A tyrosine on a short strand sits at the heart of this site, flanked by aliphatic side chains and by loops that carry an arginine and aspartates. The target is large ribosomal subunit protein bL27 from Leptospira biflexa serovar Patoc, and the binder is a nanobody. Nothing here is measured: every structure and every effect on binding is a computed prediction.

Target sequence: MATKKGGGSTKNGRDSVSKRLGVKVYGGQQAIAGNIIVRQRGTEYKPGKNVGIGRDHTLYALVDGIVTFEHVTKERQQISVYPKV

Starting nanobody: EVQLVESGGGLVQPGGSLTLSCAASGFEFVFSFMAWYRQAPGKKRELVAGITPDGFPFYMDSVKGRFTISRDNAKNSVYLQMNSLRAEDTAVYYCAAIQTDGKYTRYWGQGTLVTVSS

The two are predicted to dock like this:
Amino acid sequence: MATKKGGGSTKNGRDSVSKRLGVKVYGGQQAIAGNIIVRQRGTEYKPGKNVGIGRDHTLYALVDGIVTFEHVTKERQQISVYPKV
Amino acid sequence: EVQLVESGGGLVQPGGSLTLSCAASGFEFVFSFMAWYRQAPGKKRELVAGITPDGFPFYMDSVKGRFTISRDNAKNSVYLQMNSLRAEDTAVYYCAAIQTDGKYTRYWGQGTLVTVSS
């Protein structure tokens, strides 16, 4: 499925999935290793336990488990994945 | 049909080196998170190393500094260079592929046995 975006002169066409930013797995949801948890342009969210960061700042689950958003400071969050028991 | 074919396993002495290879087909390799897992006798299968579609590697603490994961998108292949091998590295090593966008599916190879023994 392609979603056309309004505004600006930029055309992302029908193949814009790799450019979509945002949270892909919400807190409390299960992820498997390799899943993208969030696509971000910068480091809005930091990698926590069992979460890796790619060169483009995408956060990946490194283990199967439950995604948890955690505050590091008042303004900064990290994302961890905790295995289910 | 998705296929992941591991090779390069064998018997090696402690301190030795091996290179594992995984040839992939039947899916969009360039968009996949690729990983090596291992399973020692009597233990659960565990992640060893992973590599993002854009080539960024991740390692578990037990193998950092000794193992190097890499990928060659032109050959649809992922590799694990294992140096300074120890007895506790003995396991069946599995290649895995995870599509990171869209529909998530984890595919497994058949495994290749690595035995580290005198």
């Amino acid at each position: 499925m392609a979603t056309k975006k309004g505004g600006g002169s930029t055309k992302n066409g029908r193949d814009s999935v790799s450019k979509r930013l945002g949270v892909k797995v919400y807190g409390g949801q299960q992820a498997i290793a390799g899943n993208i948890i969030v696509r971000q342009r910068g480091t809005e969210y930091k990698p926590g336990k069992n979460v890796g960061i790619g060169r483009d700042h995408t956060l990946y689950a490194l283990v199967d488990g439950i995604v948890t958003f955690e505050h590091v400071t008042k303004e900064r969050q990290q994302i961890s994945v905790y295995p289910k028991v | 049909e998705v296929q992941l074919v591991e090779s390069g396993g064998g018997l090696v002495q402690p301190g030795g080196s091996l290179t594992l290879s995984c040839a992939a087909s039947g899916f969009e390799f360039v968009f996949s998170f690729m990983a090596w897992y291992r399973q020692a006798p009597g233990k659960k299968r565990e992640l060893v190393a992973g590599i993002t579609p854009d080539g960024f590697p991740f390692y578990m603490d037990s193998v950092k500094g000794r193992f190097t994961i890499s990928r060659d998108n032109a050959k649809n292949s992922v590799y694990l260079q294992m140096n300074s091998l120890r007895a506790e590295d003995t396991a069946v090593y599995y290649c895995a592929a995870i599509q990171t966008d869209g529909k998530y599916t984890r595919y497994w190879g058949q495994g290749t046995l690595v035995t580290v023994s005198s």

At the start, binder F33, T52, P53 and T100 surround that tyrosine, target Y60. CDR2 lies along target G52 to R55, while CDR3 covers the target loop from I32 to I36, and binder R106 forms a salt bridge with target D64. All mutations are in the binder.

## Trial 1

F58I/T100I/D101F ranks worse than the start. Before the change, binder F58 rests on target G52, I53 and L62, binder T100 on target I36 and Y60, and binder D101 only grazes target S18. The more hydrophobic variant has no reliable pose, so contacts cannot explain the drop.

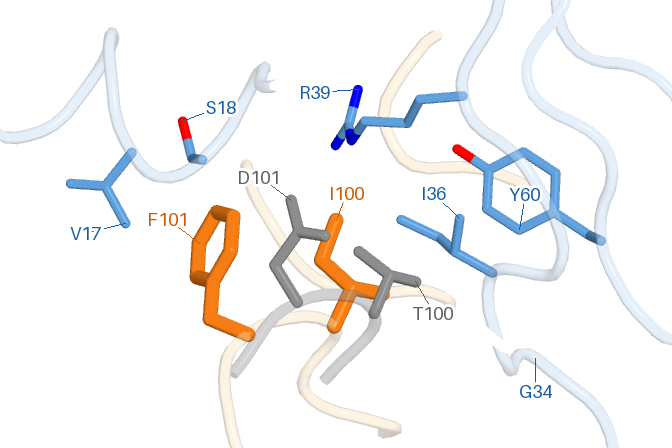
T100I/D101F near target S18, I36 and Y60, with old side chains gray, new ones orange and target residues blue. Throughout, dashed lines are the polar contacts of just the one model drawn; the text counts only contacts that most of the models share.

## Trial 2

D54E/F56I/T100N ranks about level with the start and is not kept. Binder N100 gains hydrogen bonds to target N35 and the backbone of G34 and I36. Binder E54 bonds to the backbone of target R55 but stays near the like-charged D56. Position 56 loses target I53, and binder P53 leaves target Y60, so gains and losses may cancel.

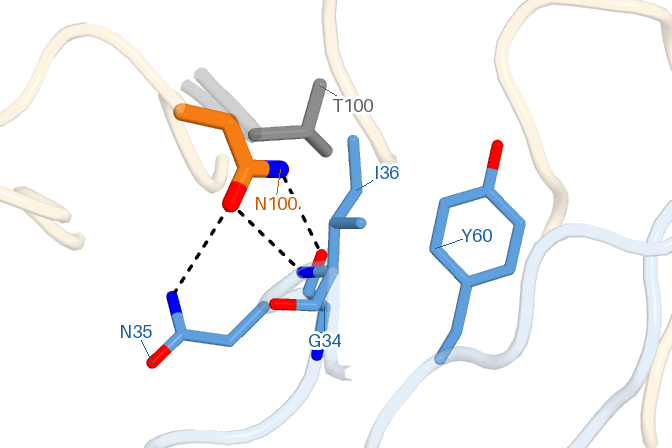
T100N beside target G34, N35, I36 and Y60.

## Trial 3

With T52S/T100N, the design ranks worse than the start. Both threonines originally touch target Y60. Losing their methyl groups may loosen packing around the ring, but the new pose is too uncertain to confirm this.

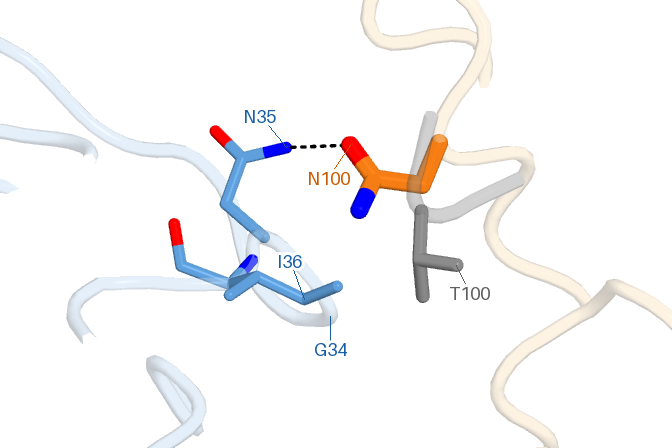
T100N near target G34, N35 and I36, with the old binder laid onto the new pose.

## Trial 4

D54Q/F58V/D101L ranks far worse than the start. It removes a negative charge near target D56, but also the ring lying on target G52, I53 and L62, and it makes a peripheral position hydrophobic. Without a dependable pose, the cause stays open.

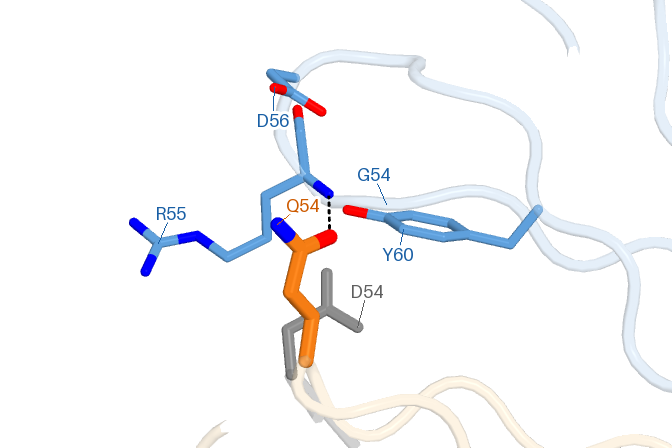
D54Q near target R55, D56 and Y60, with the old binder overlaid on the new pose.

## Trial 5

T52I/D54Q/Y104L also ranks far worse than the start. The original residues touch target Y60, R55 and N35 respectively, and their replacements cannot be placed with confidence. Both variants with D54Q fare badly, though neither isolates it.

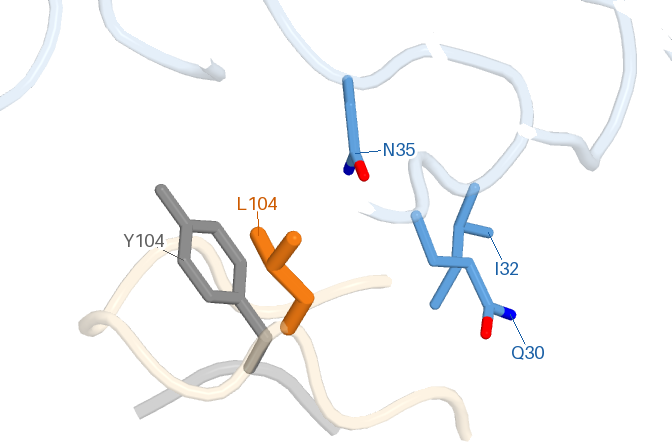
Y104L near target Q30, I32 and N35, with the old binder superposed on the new pose.

## Trial 6

F58V/K103R ranks worse than the start. Binder K103 has no lasting target contact, so suspicion falls on losing the F58 ring from target G52, I53 and L62 in this background. No trustworthy pose is available to check that.

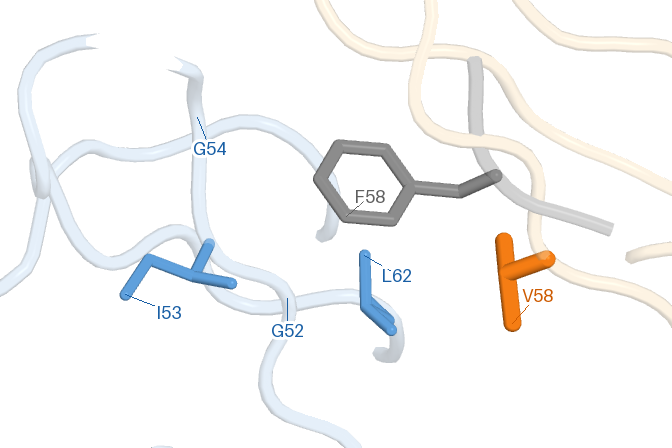
F58V beside target G52, I53, G54 and L62.

## Trial 7

The pair D101G/Y104P ranks worse than the start. It removes the ring resting on target N35, and both glycine and proline could alter the shape of CDR3. The new contacts are unresolved.

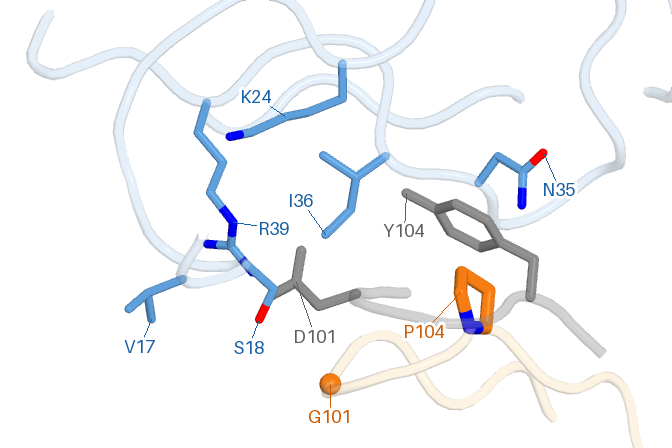
D101G/Y104P near target S18, N35, I36 and R39.

## Trial 8

F33H/P53L ranks far worse than the start. Both original residues lie against target Y60, and binder F33 also covers target G34. A more polar ring and the loss of a rigid proline might disrupt this patch, although no clear pose emerges.

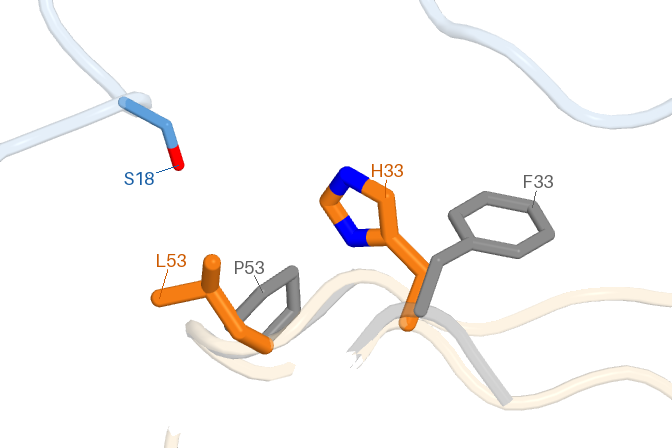
F33H/P53L with target S18, the old binder laid onto the new pose.

## Trial 9

F33Y/I98T ranks better than the start and becomes the best design so far. Binder Y33 trades contact with target Y60 for A33 and L62, keeps G34, and hydrogen bonds to the L62 backbone. Binder T98 retains the isoleucine's packing on target A33 and G34, adds I32, and bonds to the A33 backbone.

Each mutation adds a hydroxyl while roughly preserving shape, which plausibly suits exposed backbone, but their contributions cannot be separated. Nearby, binder F56 picks up target G52 and L62, while binder F58 loses target G52 and I53.

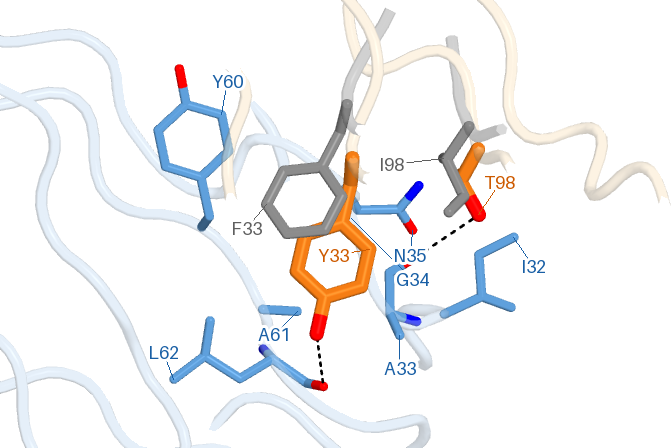
F33Y/I98T against target I32, A33, G34, Y60 and L62.

## Trial 10

P53E/T98N/D101N ranks worse than the trial 9 design. Binder E53 exchanges packing on target Y60 for a salt bridge with R39, close to the like-charged D56. Binder N98 keeps the backbone bond to target A33 but loses threonine's packing. The pose shifts, and binder Y33 leaves target A33 and L62. The salt bridge apparently cannot offset these losses.

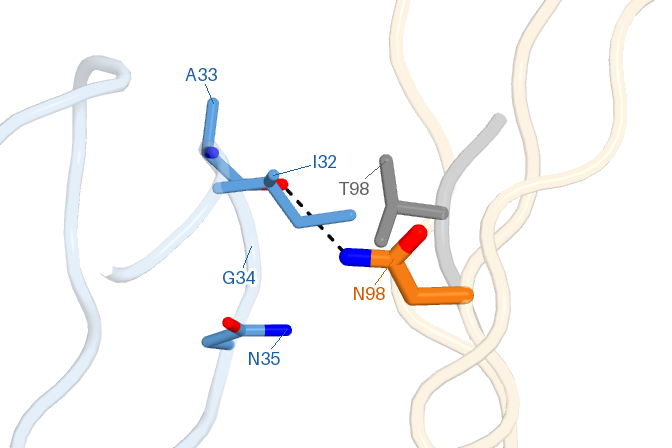
T98N beside target I32, A33, G34 and N35.

## Trial 11

Adding F56I/T100N ranks better than the trial 9 design, and both mutations are carried forward. Where binder T100 leans on target G34, I36 and Y60, the N100 amide hydrogen bonds to target N35 and the backbone of G34 and I36. Position 56 moves from target G52 and L62 to R55, which binder D54 also engages, while binder Y33 lets go of target L62.

The same pair brings no gain in trial 2, alongside D54E and without F33Y/I98T, so its value seems to depend on context.

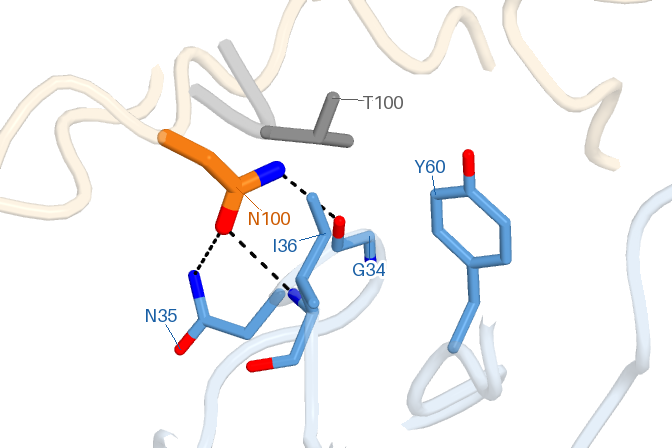
T100N against target G34, N35, I36 and Y60.

## Trial 12

D54E/G55D/Y104P ranks worse than the trial 11 design. Binder E54 gains a salt bridge with target R55, but binder D55 finds no steady partner. Proline at 104 only brushes target N35, where tyrosine packed, and binder N100 loses its bond to that residue. Either the thinner CDR3 contact or the loss of a flexible glycine could be responsible.

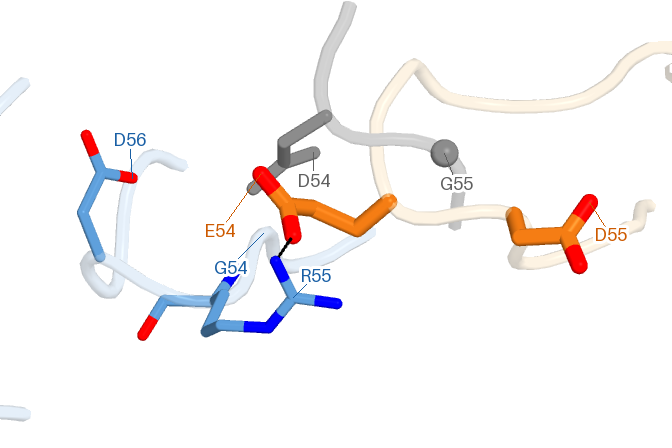
D54E/G55D near target G54, R55 and D56.

## Trial 13

F58V/Q99V/Y104A ranks better than the trial 11 design and replaces it as the best design so far. Binder V58 keeps target L62 while giving up G52, and binder A104 touches target I32 as well as N35. Position 99 makes no steady contact before or after, and binder N100 loses its bond to target N35.

The contacts do not clearly explain the gain, though smaller side chains may let the loops settle closer. F58V also appears in worse designs in trials 4 and 6, so valine is no general improvement.

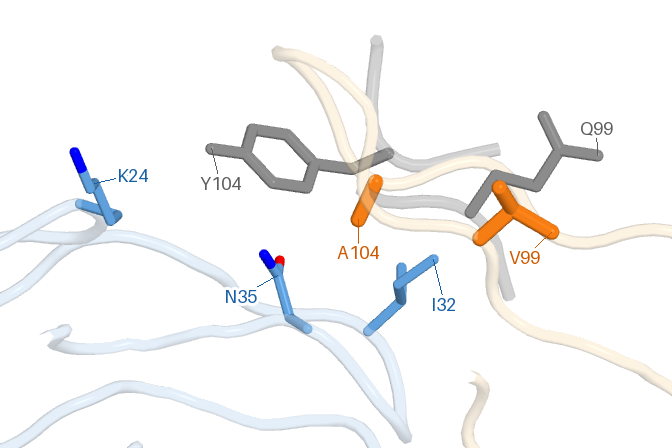
Q99V/Y104A near target K24, I32 and N35.

## Trial 14

T52S/D54E leaves the ranking essentially unchanged and is not kept. Serine gives up a marginal touch on target L62. Binder E54 swaps aspartate's contacts with target G54 and R55 for a hydrogen bond to Y60, near the negative D56, apparently an even trade.

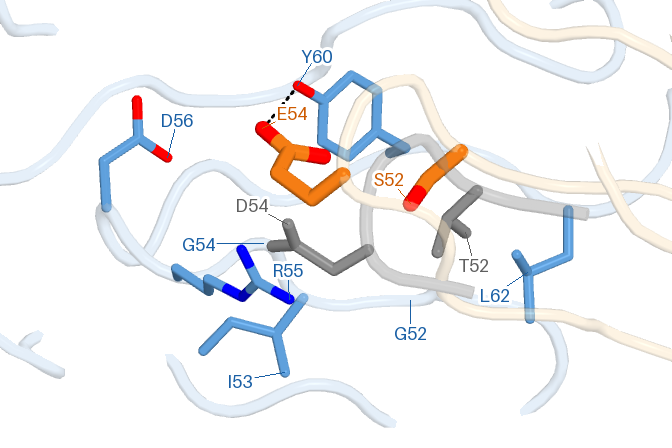
T52S/D54E near target R55, D56, Y60 and L62.

## What the predictions favor

The overall best is the trial 13 design, carrying F33Y/F56I/F58V/I98T/Q99V/T100N/Y104A. It ranks far better than the start, and its interface is predicted with moderate confidence.

Final nanobody: EVQLVESGGGLVQPGGSLTLSCAASGFEFVFSYMAWYRQAPGKKRELVAGITPDGIPVYMDSVKGRFTISRDNAKNSVYLQMNSLRAEDTAVYYCAATVNDGKATRYWGQGTLVTVSS

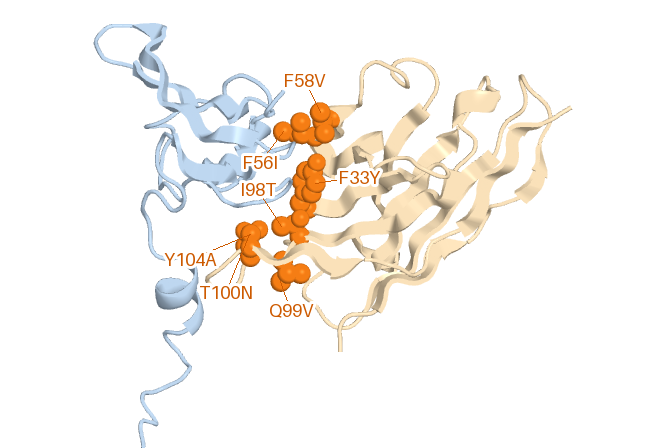
The whole final complex, with the target pale blue, the binder pale orange and side chains that differ from the start as orange spheres.

The predictions favor side chains that pack while hydrogen bonding to the target's backbone. In the final model, binder Y33 again bonds to target L62, binder T98 to target A33, binder N100 to target G34 and I36, and binder D54 to target R55. Compact nonpolar residues surround them, with binder P53 on target Y60, binder V58 on target L62, and binder A104 on target I32 and N35. Binder R106 keeps its salt bridge with target D64, though no trial varies it.

Extra acidic residues in CDR2 appear only in designs that rank worse, even when a salt bridge forms. The same holds for replacing binder P53 or D101, and for histidine at 33, glutamine at 54 or proline at 104. Each comes bundled with other mutations, so these are changes to avoid provisionally.